# Fitting a nanobody to a MarR-family regulator

A lone phenylalanine sits among leucines and methionines in a helical site on the target, a bacterial DNA-binding transcriptional regulator of the MarR family. The binder is a nanobody. Every complex described here is a computed model, and every binding outcome is a prediction drawn from such models.

Target sequence: MKTNQNFSEISRAYSDTSMLMHEAIARKAGLSGTDHKYLGLIMKNGEMTAGKIAEVTGLTTGSVTGLIDRLEKKQLVRRKADKNDRRKVLIVPDEKKAMELLQPVFTELQKRTQELIHTFSQKELDAIMSYLLSATEIMKTLTNDLKK

Starting nanobody: QVQLQESGGGLVQPGSSLRLSCAASGFAFDWYFMHWVRQAPGKGPEWVSIIWNDGDNTNYATSVKGRFSISRDNPSKTLYLQMNSLRPEDSAVYYCAREDPWYGDIIIPLLLLDYRGQGTQVTVSS

Numbering runs sequentially along each chain and follows no antibody scheme. Residues belong to the nanobody unless marked as the target's.

## Trial 1: N to Q at position 59, Y to W at position 103

Predicted affinity is essentially unchanged, so the starting design remains the running best. In CDR2, the longer amide of Q59 keeps the hydrogen bond and packing with target H118. In CDR3, Y103 only grazes target H22, whereas W103 rests against target K37, a new contact with no evident net benefit.

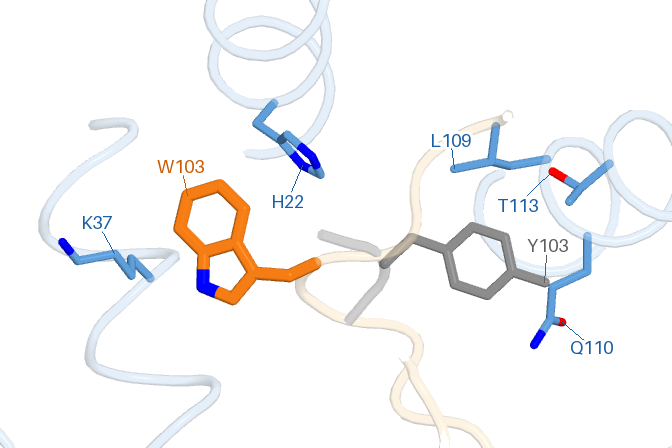
Y to W at position 103, with the old side chain gray, the new one orange, and target H22, K37 and neighbors blue. Throughout, dashed lines are the polar contacts of just the one model drawn; the discussion ignores those that don't recur across predictions.

## Trial 2: E to H at position 99, P to V at position 101

Computed binding holds level, and neither CDR3 mutation is kept. H99 lies against target Q110 as glutamate does. V101 preserves proline's contact with target F106 and adds target M99, suggesting that either small nonpolar residue fits.

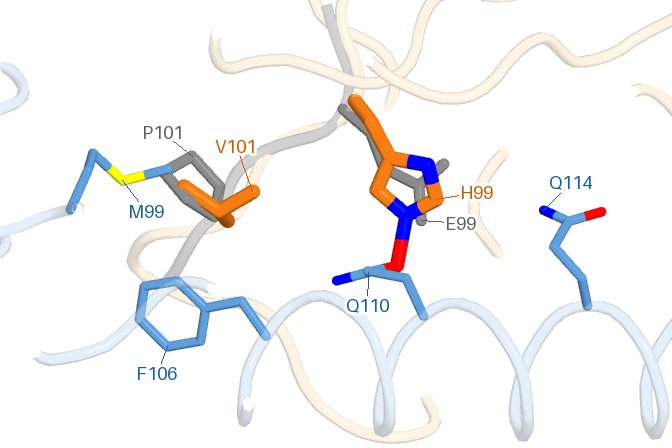
E to H at position 99 and P to V at position 101, with target M99, F106 and Q110.

## Trial 3: Y to R at position 32, G to Y at position 104, L to F at position 110

The variant roughly ties with the running best and is set aside. In CDR1, R32 turns a hydrogen bond to target E95 into a salt bridge. In CDR3, Y104 hydrogen-bonds to target Q110 and T113, where glycine makes almost no contact. However, F110 leaves target M129 for target T113, and L111 loses target L133. These losses may offset the polar gains.

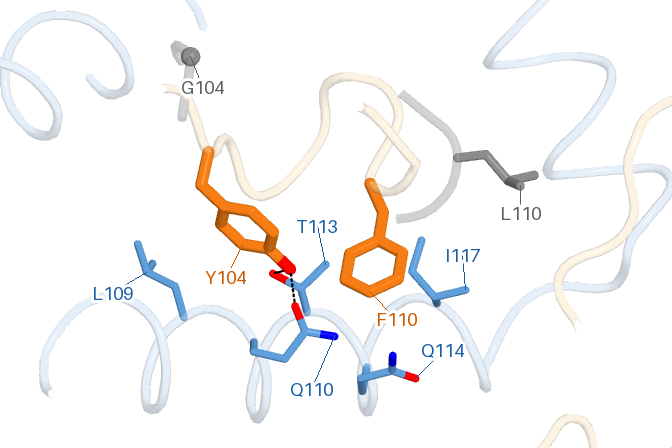
G to Y at position 104 and L to F at position 110, with the old binder overlaid on the new pose near target L109, Q110 and T113.

## Trial 4: W to F at position 31, D to E at position 105

Predicted affinity increases, making this the running best. The smaller CDR1 ring stays against target M99 and Q103 while exchanging target E100 for target K96. In CDR3, E105 keeps the hydrogen bond to target S18 and forms another with target Y14, which aspartate only leans on. Both hydroxyls suit a carboxylate, though either mutation could supply the gain.

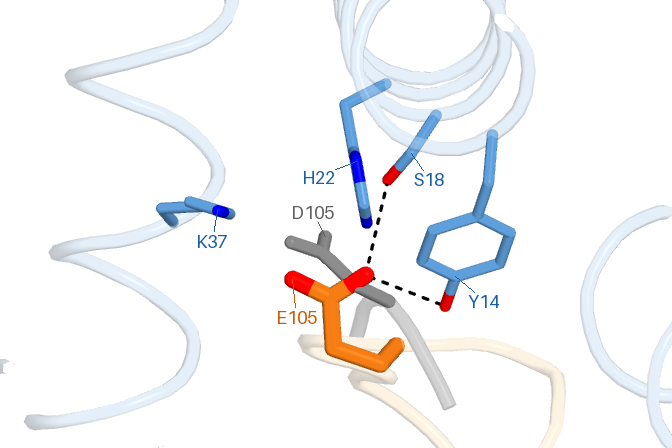
D to E at position 105, with target Y14, S18, H22 and K37.

## Trial 5: F to Y at position 31, I to Q at position 50, L to I at position 111

This design is inferior by the score and is dropped. It has no reliable modeled pose, so its contacts are unknown. In the running best, F31 (CDR1) meets target K96, M99 and Q103, I50 (CDR2) meets target Q114, and L111 (CDR3) meets target M129 and L133. Added polarity or altered branching may disturb that packing.

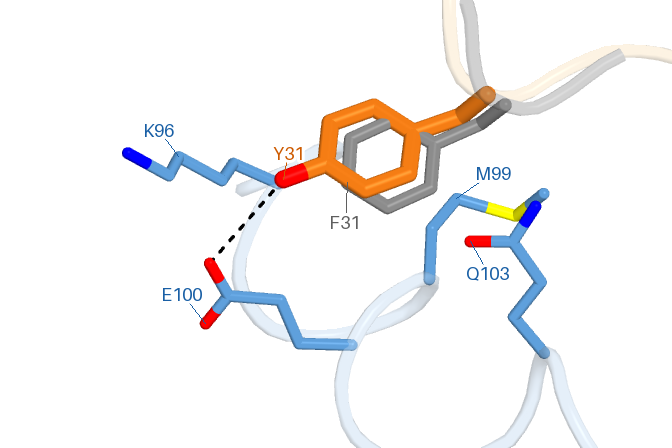
F to Y at position 31, with target K96, M99, E100 and Q103.

## Trial 6: A to L at position 28, I to T at position 107, I to P at position 108

Computed binding goes up, and all three mutations carry forward. In CDR1, L28 retains a backbone hydrogen bond to target E95 and extends to target K96. In CDR3, position 107 moves from target Y14 to target L132, while position 108 leaves that leucine for target L125, I128 and M129. Proline may shape the loop to this hydrophobic patch. Y115 also gains a hydrogen bond to the backbone of target K44.

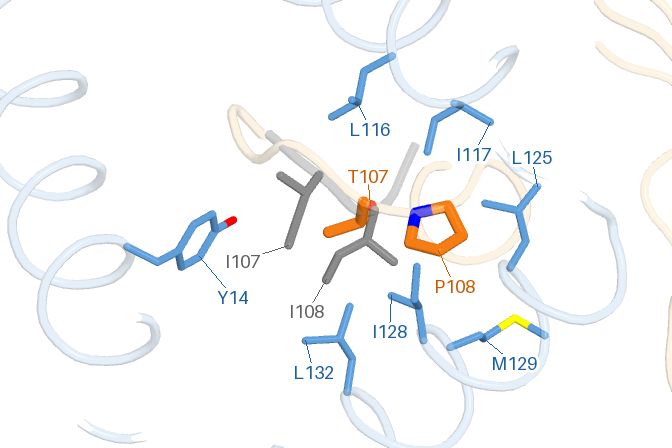
I to T at position 107 and I to P at position 108, with target Y14, L125, I128, M129 and L132.

## Trial 7: Y to F at position 32, N to F at position 53, W to S at position 102

Predicted affinity decreases sharply, and the running best stands. No trustworthy pose emerges. Serine is probably too small to replace W102, the CDR3 residue that fills a pocket of target G40, M43, A98, M99, L102 and F106. F32 also lacks the hydroxyl that bonds to target E95, while F53 adds bulk where CDR2 only brushes target Q103.

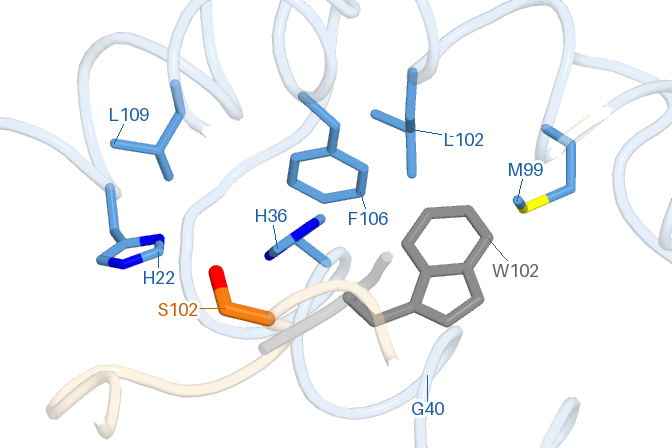
W to S at position 102, with target G40, M99, L102 and F106.

## Trial 8: L to K at position 28, N to Y at position 59, W to T at position 102

Computed binding goes down, so these mutations are discarded. T102 scarcely reaches the pocket that tryptophan fills. K28 loses leucine's contacts with target E95 and K96, and Y59 lies against target Q114 and H118 without the former hydrogen bond. The vacated pocket is a plausible cause, but not an isolated one.

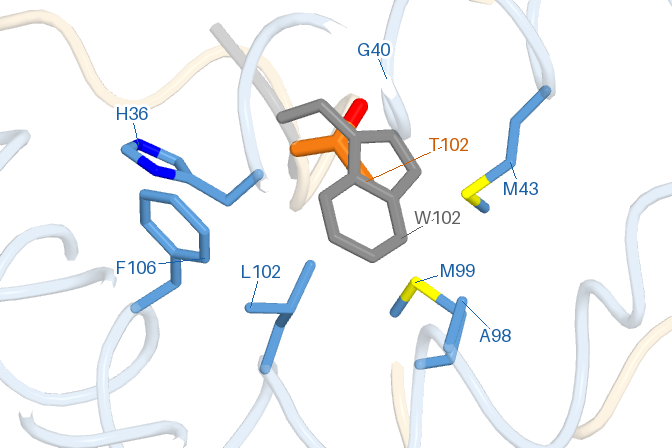
W to T at position 102, with target M43, M99, L102 and F106.

## Trial 9: D to E at position 30, I to P at position 106, L to A at position 112

The result is superior by the score and becomes the running best. Direct contacts do not explain why. Neither acid at CDR1 position 30 engages steadily, P106 keeps target T113 but loses target L109, and A112 gives up only marginal contacts. A more settled CDR3 is possible, since P101 regains target F106 and P108 gains target I117.

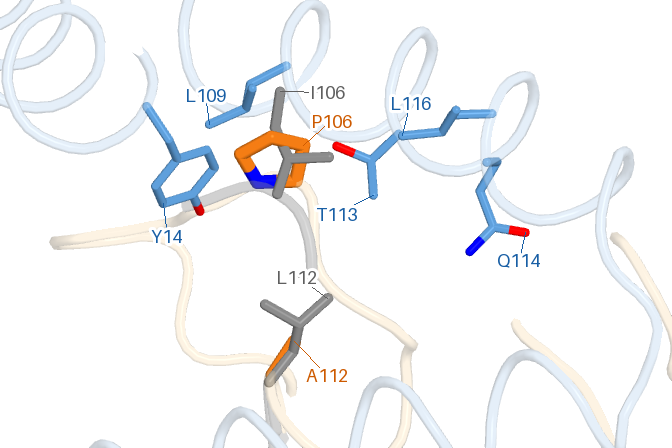
I to P at position 106 and L to A at position 112, with target L109, T113 and Q114.

## Trial 10: W to T at position 52, P to S at position 109

Predicted affinity hardly moves, and the running best is retained. In CDR2, T52 loses tryptophan's packing against target T107 and K111. In CDR3, S109 trades contact with target I117 for a hydrogen bond to target Q114. The large ring seems dispensable, unless serine compensates.

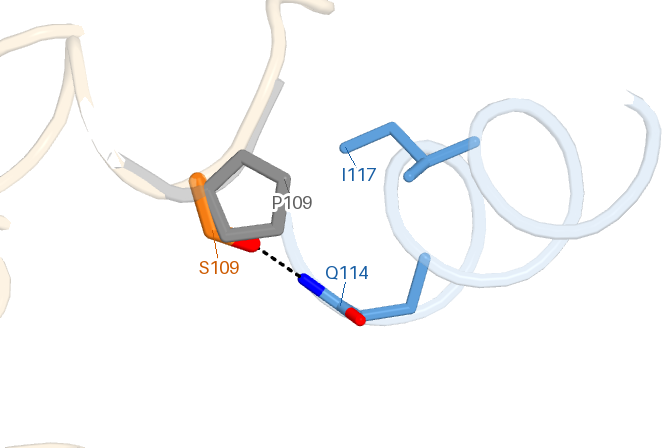
P to S at position 109, with target Q114 and I117.

## Trial 11: W to S at position 52, N to L at position 57

With this CDR2 pair, computed binding goes up, and both mutations are kept. S52 gives up target T107 and K111, but L57 reaches that lysine from a position previously without steady contact. Leucine may take over from the ring in covering the lysine's hydrocarbon stem.

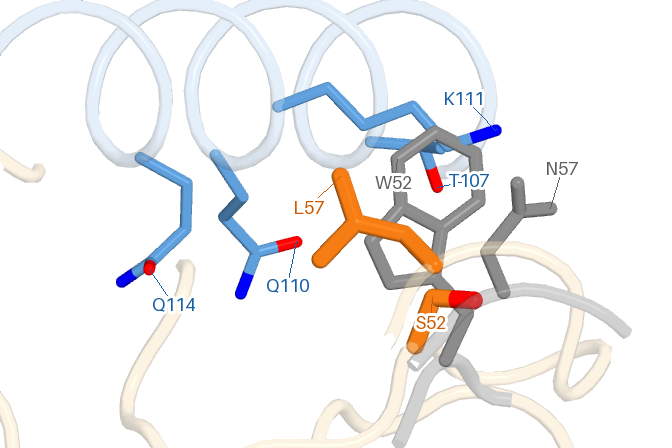
W to S at position 52 and N to L at position 57, with target T107, K111 and Q114.

## Trial 12: F to E at position 27, T to L at position 107, L to I at position 111

Predicted affinity decreases, leaving the running best in place. In CDR3, L107 firms up contact with target L132, but I111 merely skims target M129, where leucine covers target M129, L132 and L133. Branching nearer the backbone may cost reach. In CDR1, E27 loses a faint contact with target E95, and L28 loses its backbone bond there.

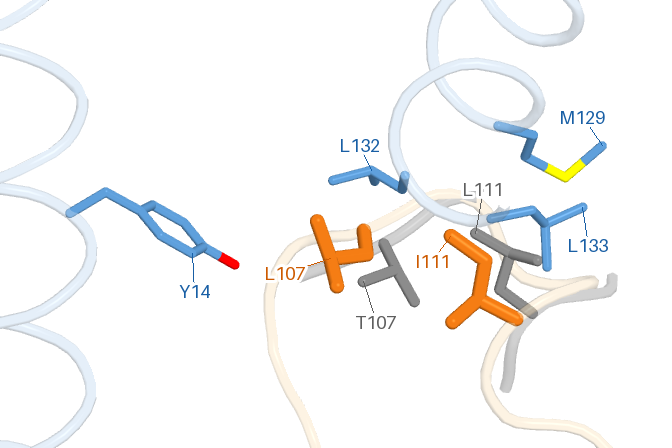
T to L at position 107 and L to I at position 111, with target M129, L132 and L133.

## Trial 13: I to V at position 50, N to D at position 53, E to D at position 105

Superior by the score, this variant takes over as the running best. V50 keeps contact with target Q114. D53 hydrogen-bonds to target Q103 and T107, which asparagine hardly reaches, and neighboring D54 gains a salt bridge to target K111. The restored D105 keeps glutamate's hydrogen bonds to target Y14, S18 and H22 and adds packing against that tyrosine. The richer CDR2 polar network may account for the gain.

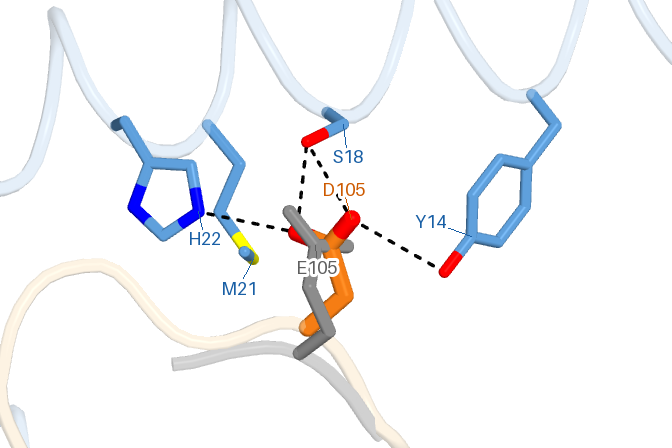
E to D at position 105, with target Y14, S18, M21 and H22.

## Trial 14: F to S at position 27, F to I at position 33, E to R at position 99

Computed binding goes down steeply, and nothing is kept. The new pose is too uncertain to interpret. In the running best, F33 of CDR1 lies across target T107, Q110 and K111, and E99 hydrogen-bonds to target Q110. Removing the ring and reversing the charge could disrupt this shared patch. F27 has little target contact but might support its own loop.

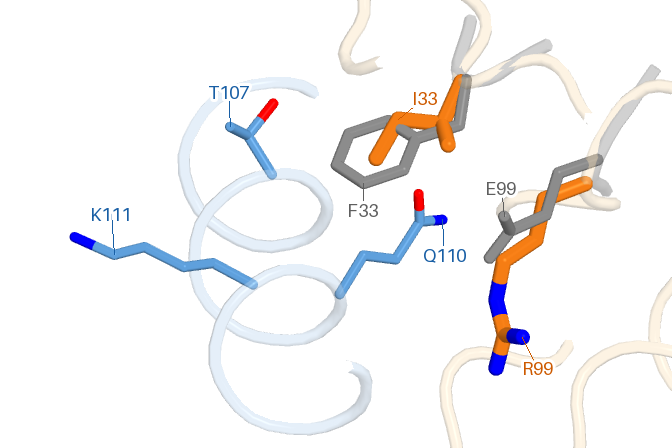
F to I at position 33 and E to R at position 99, with target T107, Q110 and K111.

## Trial 15: S to Q at position 52, W to F at position 102

The pair is inferior by the score and is not adopted. F102 stays in the pocket but loses target H36, L39 and A98, suggesting that one ring fills it less well than two. Q52 presses closer to target K111, while D54 loses its salt bridge there and D53 its bond to target T107. Either mutation could be responsible.

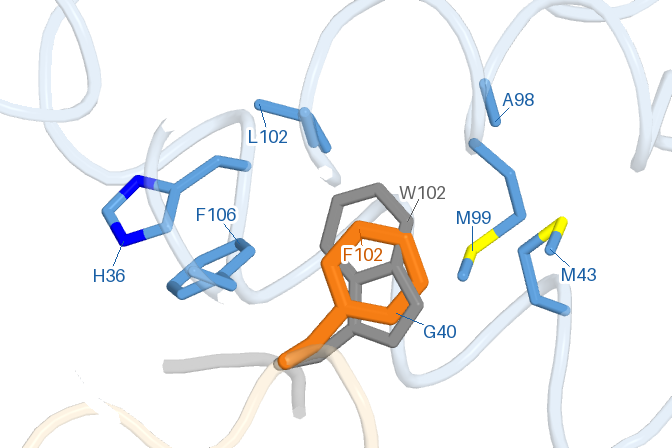
W to F at position 102, with target H36, M43, A98 and F106.

## Trial 16: L to A at position 28, E to D at position 30, L to D at position 57

Predicted affinity decreases, and the running best is unchanged. A28 keeps its backbone bond but loses packing against target E95 and K96. D30 loses the backbone bond that E30 now makes to target Q103. D57 replaces leucine's packing with a salt bridge to target K111, but D54 loses its own, so the ion pair appears merely to relocate.

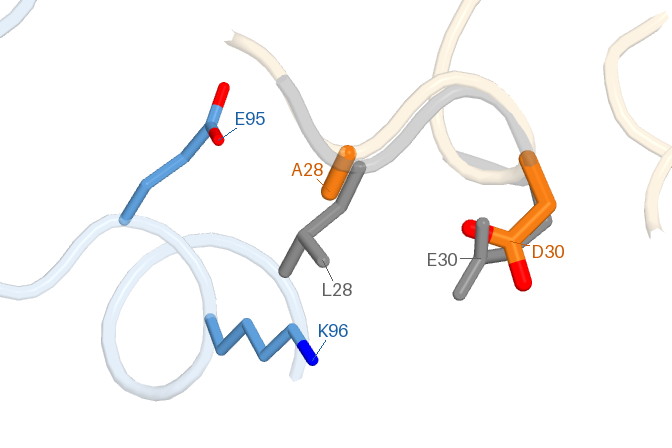
L to A at position 28 and E to D at position 30, with target E95 and K96.

## Trial 17: F to N at position 31, D to Q at position 56, L to F at position 110

This design is far inferior by the score and is discarded. The contacts explain little of so large a drop. N31 still meets target M99 and Q103, F110 still meets target M129, and Q56 in CDR2 loses only a glancing contact with target K111. An amide may cover methionine less well than a ring does.

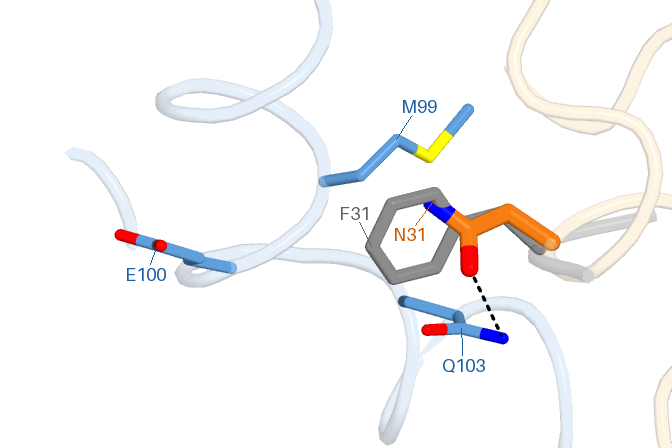
F to N at position 31, with target M99, E100 and Q103.

## What this target wants from a binder

The design from trial 13 is the overall best, with predicted affinity far above that of the start. It accumulates the mutations of trials 4, 6, 9, 11 and 13, with position 105 returning to aspartate.

Final nanobody: QVQLQESGGGLVQPGSSLRLSCAASGFLFEFYFMHWVRQAPGKGPEWVSVISDDGDLTNYATSVKGRFSISRDNPSKTLYLQMNSLRPEDSAVYYCAREDPWYGDPTPPLLALDYRGQGTQVTVSS

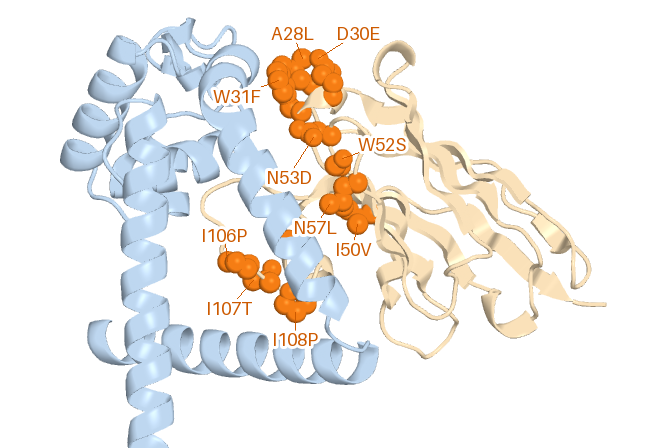
The final complex, with the target pale blue, the binder pale orange and side chains that differ from the start as orange spheres.

In CDR3, the predictions favor tryptophan at position 102 for the pocket beside target F106, and an acid at 105 for target Y14, S18 and H22. They also favor a proline-rich loop that lays P108, L110 and L111 on the hydrophobic patch around target M129.

In CDR1, the preferred side chains are nonpolar or aromatic: L28, F31, Y32 and F33 follow the target from its E95 to its K111, and E99 of CDR3 joins F33 at target Q110. In CDR2, the favored arrangement pairs a small residue at 52 with leucine at 57, while D53 bonds to target Q103 and T107 and D54 pairs with target K111.

The predictions argue against smaller residues at 102, isoleucine at 111, more polar residues at 31, and losing the ring at 33 while reversing the charge at 99. Each of these lessons is an inference from mutations made in groups. A new hydrogen bond or salt bridge does not by itself raise computed binding, and must be weighed against the contacts it displaces.